Antibody variants against archaeal ribosomal protein uL23

The target is the archaeal large ribosomal subunit protein uL23: MVLKHVLPSEKATLMIDAENKLPFVVDLRANRAEIKREVEIVFETPVKSVRTMISSKGKKKAIIEFEDEGKAKEVGTSLGIL

The starting antibody Fv, numbered sequentially along each chain (H: heavy, L: light, target residues unprefixed), is: VH: QVQLQESGPGLVKPSETLSLTCTVSGFSISNQELHWVRQAPGKGLEWLGVIGYGGKTRYNTPFTSRLTISVDTSKNQFSLKLSSVTAADTAVYYCARILDDAFDHWGQGTLVTVSS VL: EIVLTQSPDFQSVTPKEKVTITCRASQSVDNLLHWYQQKPDQSPKLLIKHASTLESGIPSRFSGSGSGTDFTLTINSLEAEDAATYYCQQSLPLPFTFGQGTKLEIK

Computed backbone of the complex, before any changes:
Amino acid sequence: MVLKHVLPSEKATLMIDAENKLPFVVDLRANRAEIKREVEIVFETPVKSVRTMISSKGKKKAIIEFEDEGKAKEVGTSLGIL
Amino acid sequence: QVQLQESGPGLVKPSETLSLTCTVSGFSISNQELHWVRQAPGKGLEWLGVIGYGGKTRYNTPFTSRLTISVDTSKNQFSLKLSSVTAADTAVYYCARILDDAFDHWGQGTLVTVSS
Amino acid sequence: EIVLTQSPDFQSVTPKEKVTITCRASQSVDNLLHWYQQKPDQSPKLLIKHASTLESGIPSRFSGSGSGTDFTLTINSLEAEDAATYYCQQSLPLPFTFGQGTKLEIK
Repeated sequence: MVLKHVLPSEKATLMIDAENKLPFVVDLRANRAEIKREVEIVFETPVKSVRTMISSKGKKKAIIEFEDEGKAKEVGTSLGIL
Repeated sequence: QVQLQESGPGLVKPSETLSLTCTVSGFSISNQELHWVRQAPGKGLEWLGVIGYGGKTRYNTPFTSRLTISVDTSKNQFSLKLSSVTAADTAVYYCARILDDAFDHWGQGTLVTVSS
Repeated sequence: EIVLTQSPDFQSVTPKEKVTITCRASQSVDNLLHWYQQKPDQSPKLLIKHASTLESGIPSRFSGSGSGTDFTLTINSLEAEDAATYYCQQSLPLPFTFGQGTKLEIK
């Protein structure tokens, strides 16, 4: 399990709508391939790209870009029902 | 002491359902990515599918209509069911754990023969 | 689906010689290519992960190289116990795929 939770924020909402991207907090030890695979398994949809970064608080974040248009909004709406 | 062990009937009749269980010890299967792989006699390895977080599954394309992978966390087991089998499904079936993107532990494998 | 093509399919090799096995992917798999050894009637055994990282407990005569689409497994100074079938496997996209295998025999 590498996905911890989605990052709800005004900035995240803008990413979802404008870029088809969804930000997550992920396990610090997770690599991009593990994150991509878990997202594709859990949400049953192809992922175009994953970017990772470490915050100043030491948390690992991942920005997930979905292949299918509008998918980030669909996934974001459904989260909490996993 | 990570160990995976496949079990189930070694002989299945055509058109019936092949059913196998992988019993895991040395780690908890909760929130783990667990895979099934098979190998027809004298042939190469074929990935069948995976069960991951939240019980979500992905299956290799030829098997999407026939394959069910499930987990029982209370027994530390996960299972494979393959319906409507034919002689082409005769194979050694392996369960495997993924770590650092590779299959670091495999079960010993169990031969399932599909025959009248 | 990514097709992995190994060369050769079969090789008969003299002990102490260097052996090279190749794996070519139909699309880039970055470094997410892994090598397994399988002896008769045994489960596959992980040798090398991420193209070049030797798994703990594997002899140093095994090495791997490559990235993207072209990968090589090398056995320096072959031992008799290395007679086996070798598989490459990619883990970038699902479905995971394996090469068709390379069988090594000792002369």

All structures and outcomes here come from computed predictions, not from measurements.

Design 1. Does H:Asp101Asn give better predicted affinity than the template, the best design so far, here the starting Fv?

Result: No, poorer predicted affinity. In CDR-H3, H:Asp101 forms a salt bridge with target Arg37 and a hydrogen bond with Asn31, despite lying near the like-charged Glu34. Asparagine keeps the size but removes the charge, which probably explains the loss. The variant cannot be placed reliably on the target, so its contacts are unknown.

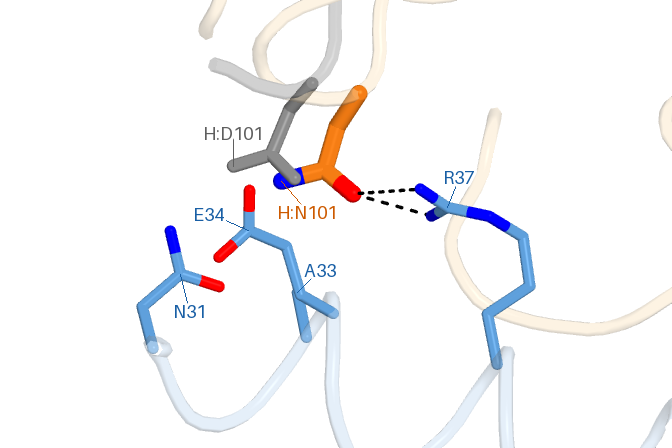
H:Asp101Asn with Asn31, Ala33, Glu34 and Arg37, showing the old side chain in gray, the new in orange and target residues in blue. The close-ups each come from a single predicted structure, whose polar contacts are dashed; the description keeps to bonds found in a majority of the models.

Design 2. Is predicted binding enhanced by L:Pro93Ser?

Result: Yes, it is enhanced in the model, and this becomes the template. The CDR-L3 proline makes no consistent contact, whereas serine grazes Lys36. Elsewhere, H:Asn31 loses its backbone hydrogen bond with Met1. These contacts hardly explain the gain; removing the rigid proline may let the loop settle better.

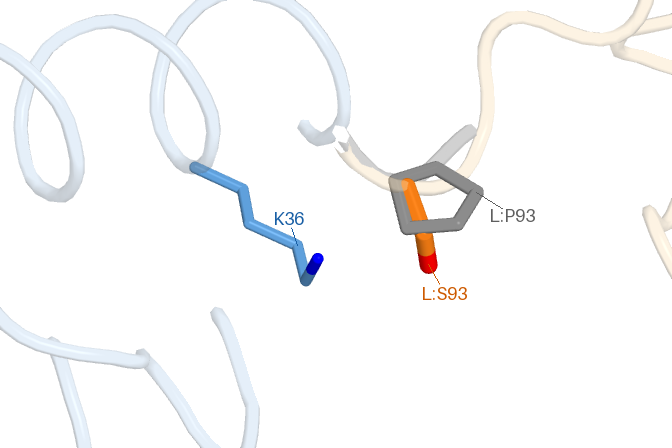
L:Pro93Ser beside target Lys36.

Design 3. True or false: the variant with H:Asp100Arg and L:Leu92Trp is predicted to bind less tightly than the template.

Result: False; it is predicted to bind more tightly, and both mutations are kept. H:Asp100 places a negative charge near Glu34. Arginine turns that encounter into a salt bridge and hydrogen-bonds to the Arg29 backbone. Meanwhile, the backbone hydrogen bond from L:Leu92 to Lys36 gives way to a faint tryptophan contact. The charge reversal looks favorable, but this design cannot separate the two effects.

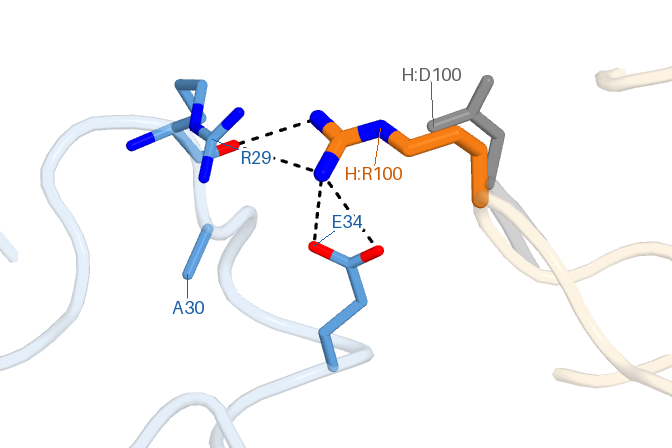
H:Asp100Arg with target Arg29, Ala30 and Glu34.

Design 4. Would L:Trp92Leu hurt the binder's modelled grip on the target?

Result: No, predicted binding holds steady, and the template keeps tryptophan. Leucine restores the backbone hydrogen bond to Lys36 with no net benefit. This suggests that H:Arg100 is enough to sustain the preceding gain in this background.

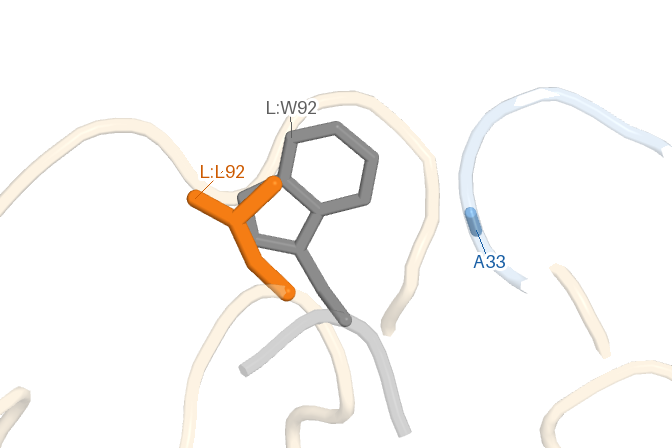
L:Trp92Leu near target Ala33.

Design 5. Does H:Gly54Ser give better predicted affinity than the template has?

Result: Yes, better predicted affinity, so serine carries forward. This CDR-H2 position previously has no stable contact; now both H:Ser54 and H:Tyr53 make backbone hydrogen bonds to Glu38. The tyrosine shifts from Val42 to Val2, H:Lys56 leaves Ile41, and H:Glu33 comes near the like-charged Glu38. Replacing flexible glycine may favor a loop shape whose new bonds outweigh those costs.

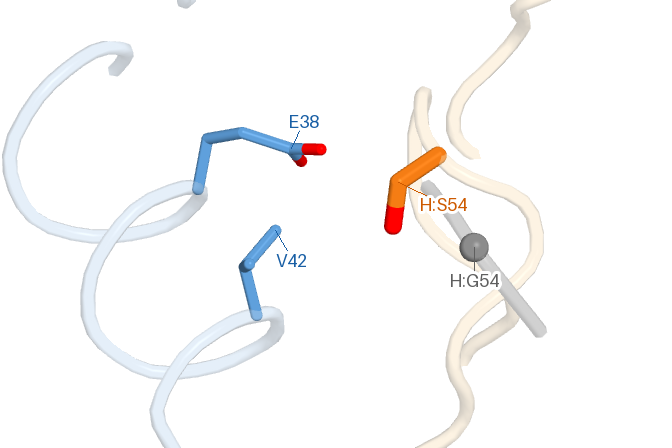
H:Gly54Ser with target Glu38 and Val42.

Design 6. Is predicted binding enhanced by H:Tyr53His together with H:Asp101Ser?

Result: No, predicted binding is diminished, and the template stands. Histidine preserves the tyrosine's contacts with Val2 and Glu38. H:Ser101 hydrogen-bonds to Arg37 but loses the salt bridge and the bond to Asn31. That makes serine the likelier cause, although the pair does not isolate it.

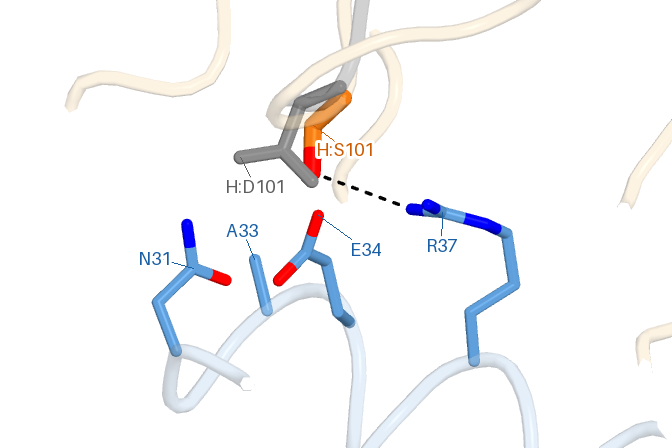
H:Asp101Ser with target Asn31, Ala33, Glu34 and Arg37.

Design 7. True or false: the H:Gly52Ser variant is predicted to bind less tightly than the template.

Result: False; computed binding is roughly equal, and glycine stays. Where glycine only brushes Glu38 and Ile41, serine rests against Ile41. However, H:Tyr53 and H:Ser54 lose their backbone bonds to Glu38, and the tyrosine's packing there goes too. The changes plausibly cancel.

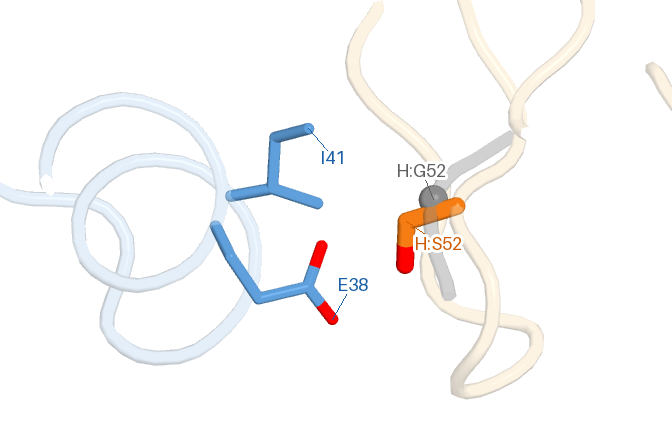
H:Gly52Ser with target Glu38 and Ile41.

Design 8. Would L:Leu32Val hurt the binder's modelled grip?

Result: No, it is predicted to improve it, and valine joins the template. Both side chains sit against Ala33 from CDR-L1, so the difference seems to lie with their neighbors. L:Asp30 gains a salt bridge with Arg32, and L:Trp92 now lies against Arg32 and Ala33. The shorter valine may let the light chain fit more closely, offsetting the loss of both CDR-H2 backbone bonds to Glu38.

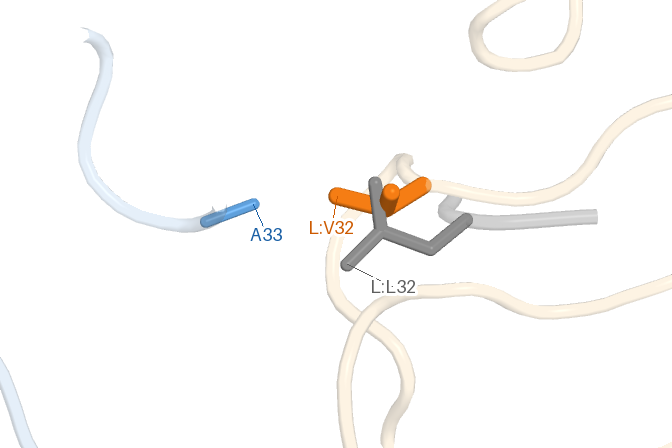
L:Leu32Val beside target Ala33.

Design 9. Do H:Tyr53Gly and H:Arg100Met together give better predicted affinity than the template has?

Result: No, about equal predicted affinity, and neither is kept. H:Tyr53 now only skims Val2 and Glu38, and glycine just reaches Met1. Methionine gives up the arginine's bonds to Glu34 and Arg29 for slight contact with Asn31 and Glu34, while H:Lys56 leaves Val42. The contacts do not explain why these losses are tolerated.

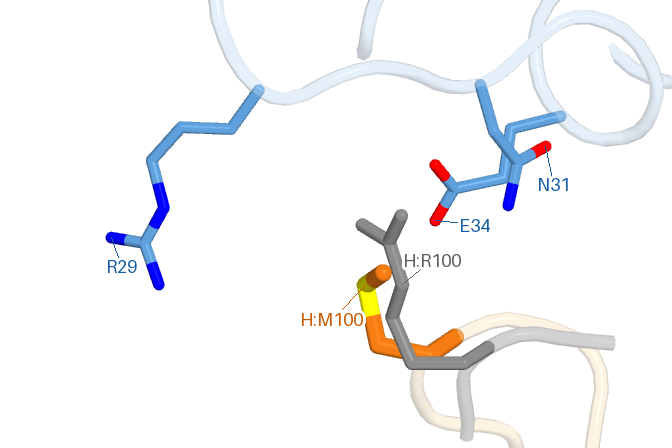
H:Arg100Met with target Arg29, Asn31 and Glu34.

Design 10. Is predicted binding enhanced by H:Tyr53Trp with H:Asp101Glu?

Result: No, predicted binding is greatly diminished, and both are dropped. Tryptophan meets Met1 and Glu38, hydrogen-bonding to the latter. Glutamate keeps the Arg37 salt bridge but loses Asn31, instead pressing against Ala33 and the like-charged Glu34, whose backbone it bonds. L:Leu94 loses its packing with Arg37, as does H:Lys56 with Val42. Either larger side chain could be disturbing the fit, despite making new contacts.

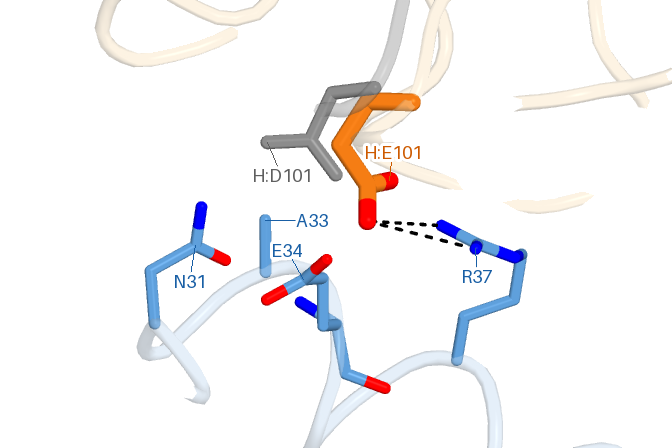
H:Asp101Glu with target Asn31, Ala33, Glu34 and Arg37.

Design 11. True or false: the L:Trp92Asp variant is predicted to bind less tightly than the template.

Result: False; modelled binding is roughly equal, and tryptophan remains. Aspartate gives up the ring's packing against Arg32, Ala33 and Lys36, but keeps the backbone bond to Lys36 and adds a salt bridge to it. H:Lys56 also gains contact with Glu44. Charge pairing appears to compensate for lost packing.

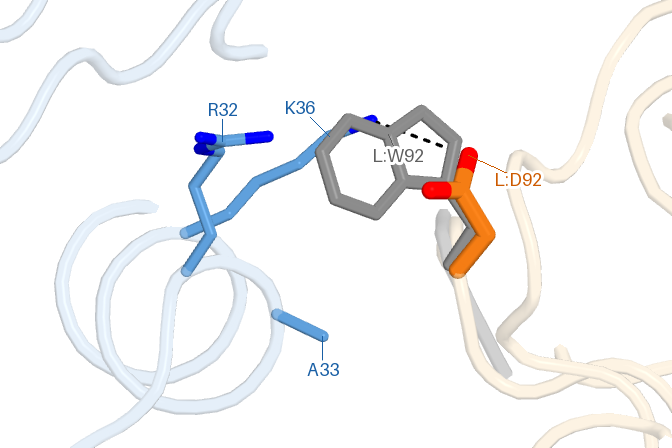
L:Trp92Asp with target Arg32, Ala33 and Lys36.

Design 12. Would H:Asp101Ser alone hurt the binder's modelled grip?

Result: Yes, it is predicted to weaken binding, so aspartate stays. A hydrogen bond to Arg37 again replaces the salt bridge and the Asn31 bond. Serine thus does harm without H:Tyr53His, and relieving repulsion from Glu34 apparently cannot repay what is lost.

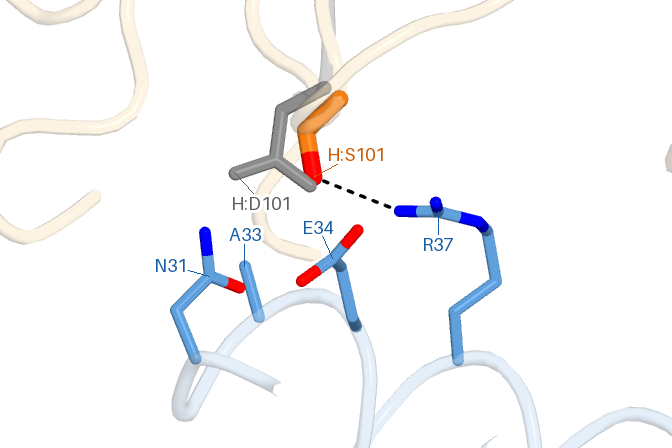
H:Asp101Ser among target Asn31, Ala33, Glu34 and Arg37.

Design 13. Does H:Ile98Val give better predicted affinity than the template has?

Result: No, about equal predicted affinity, and isoleucine is retained. Both CDR-H3 side chains make only marginal contact with Arg37, so trimming a methyl group probably costs little. A new backbone hydrogen bond between L:Ser91 and Arg37 brings no evident advantage.

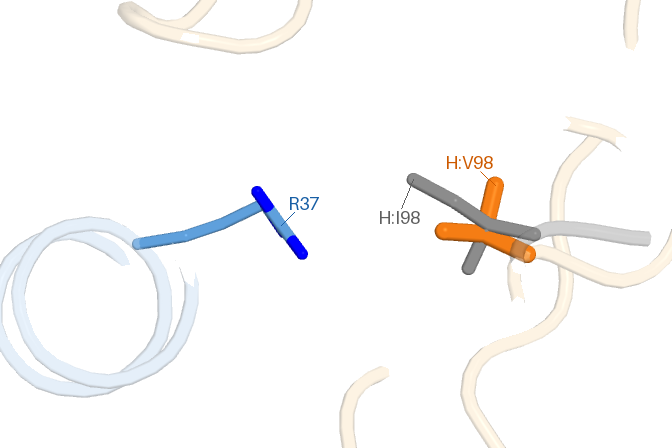
H:Ile98Val beside target Arg37.

Design 14. Is predicted binding enhanced by H:Glu33Gln with H:Arg58Tyr?

Result: No, predicted binding falls sharply, and the template is unchanged. In CDR-H1, H:Glu33 lies against Arg37 and forms a salt bridge with it; neutral glutamine offers only a hydrogen bond. In CDR-H2, H:Arg58 bonds to the Glu40 backbone and leans on Ile41, whereas tyrosine scarcely reaches either. Both losses could matter, and their shares are unresolved.

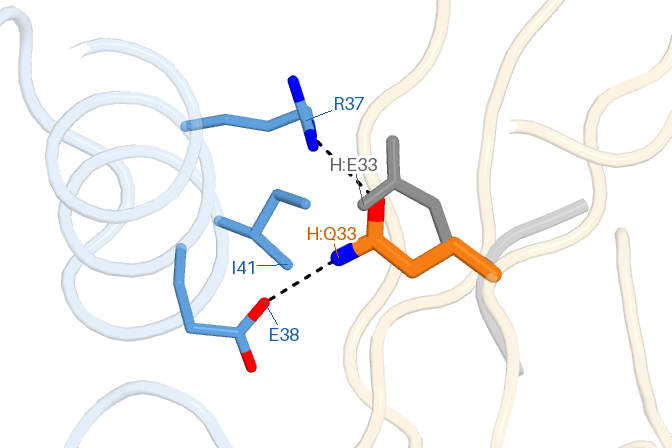
H:Glu33Gln with target Arg37, Glu38 and Ile41.

Design 15. True or false: the H:Arg100Tyr variant is predicted to bind less tightly than the template.

Result: False; expected binding is roughly equal, and arginine stays. Tyrosine merely grazes Glu34, losing the salt bridge and the Arg29 backbone bond. As the methionine design suggests, these interactions seem dispensable in this template.

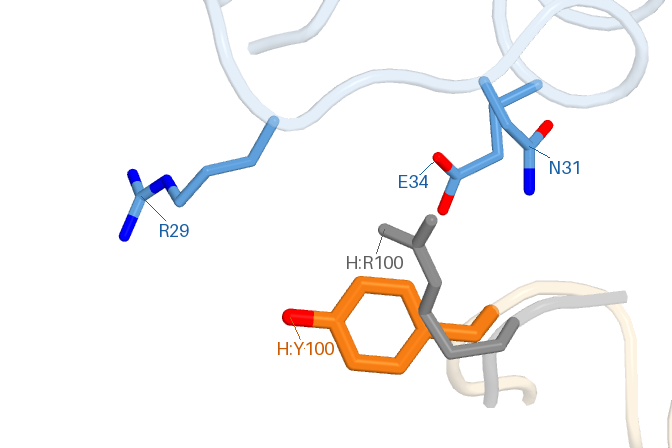
H:Arg100Tyr with target Arg29, Asn31 and Glu34.

Design 16. Would H:Arg100Asp hurt the binder's modelled grip?

Result: No, binding is predicted to hold steady, and the template stands. Aspartate loses the arginine's bonds and again puts a negative charge near Glu34. The contacts do not explain this tolerance. Mutations adopted since Design 3 may have made the interface less dependent on this position.

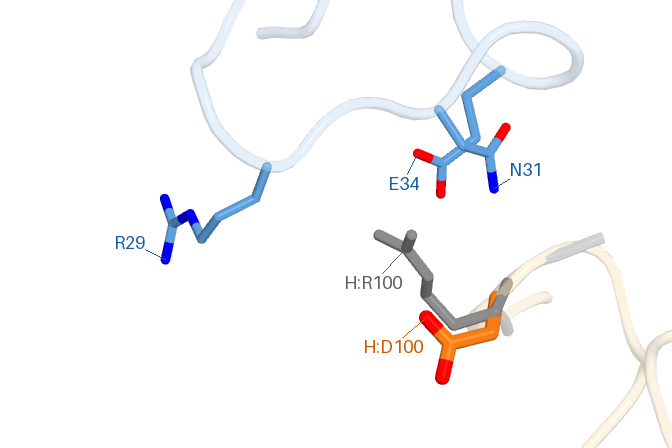
H:Arg100Asp with target Arg29, Asn31 and Glu34.

The best overall is Design 8, carrying H:Gly54Ser, H:Asp100Arg, L:Leu32Val, L:Leu92Trp and L:Pro93Ser. Its interface is modelled with confidence, and its predicted binding is far better than that of the starting Fv.

Its sequence is: VH: QVQLQESGPGLVKPSETLSLTCTVSGFSISNQELHWVRQAPGKGLEWLGVIGYSGKTRYNTPFTSRLTISVDTSKNQFSLKLSSVTAADTAVYYCARILRDAFDHWGQGTLVTVSS VL: EIVLTQSPDFQSVTPKEKVTITCRASQSVDNVLHWYQQKPDQSPKLLIKHASTLESGIPSRFSGSGSGTDFTLTINSLEAEDAATYYCQQSWSLPFTFGQGTKLEIK

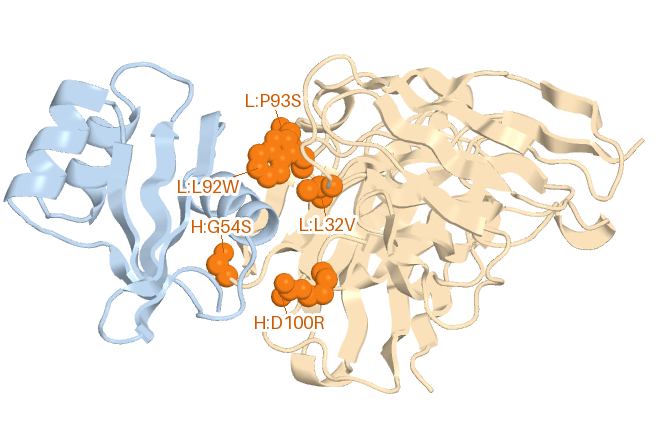
The final complex, with the target pale blue, the binder pale orange and side chains that differ from the start as orange spheres.

The predictions favor a binder built around target Arg37, with H:Glu33 and H:Asp101 supplying negative charge and L:Leu94 and L:Phe96 supplying hydrophobic packing. H:Val50, H:Arg58 and L:Leu94 cover Ile41, while H:Arg58 also holds the Glu40 backbone. Against Ala33, the compact L:Val32 is preferred to leucine, seemingly because it helps L:Asp30 and L:Trp92 reach Arg32. Serine is favored at H:54 and L:93, perhaps for loop shape. There is more freedom at H:100, L:92, H:98 and H:52, where the single mutations tried make little difference.

The predictions argue against neutralizing H:Asp101, enlarging it together with H:Tyr53, or replacing H:Glu33 and H:Arg58 together with uncharged residues.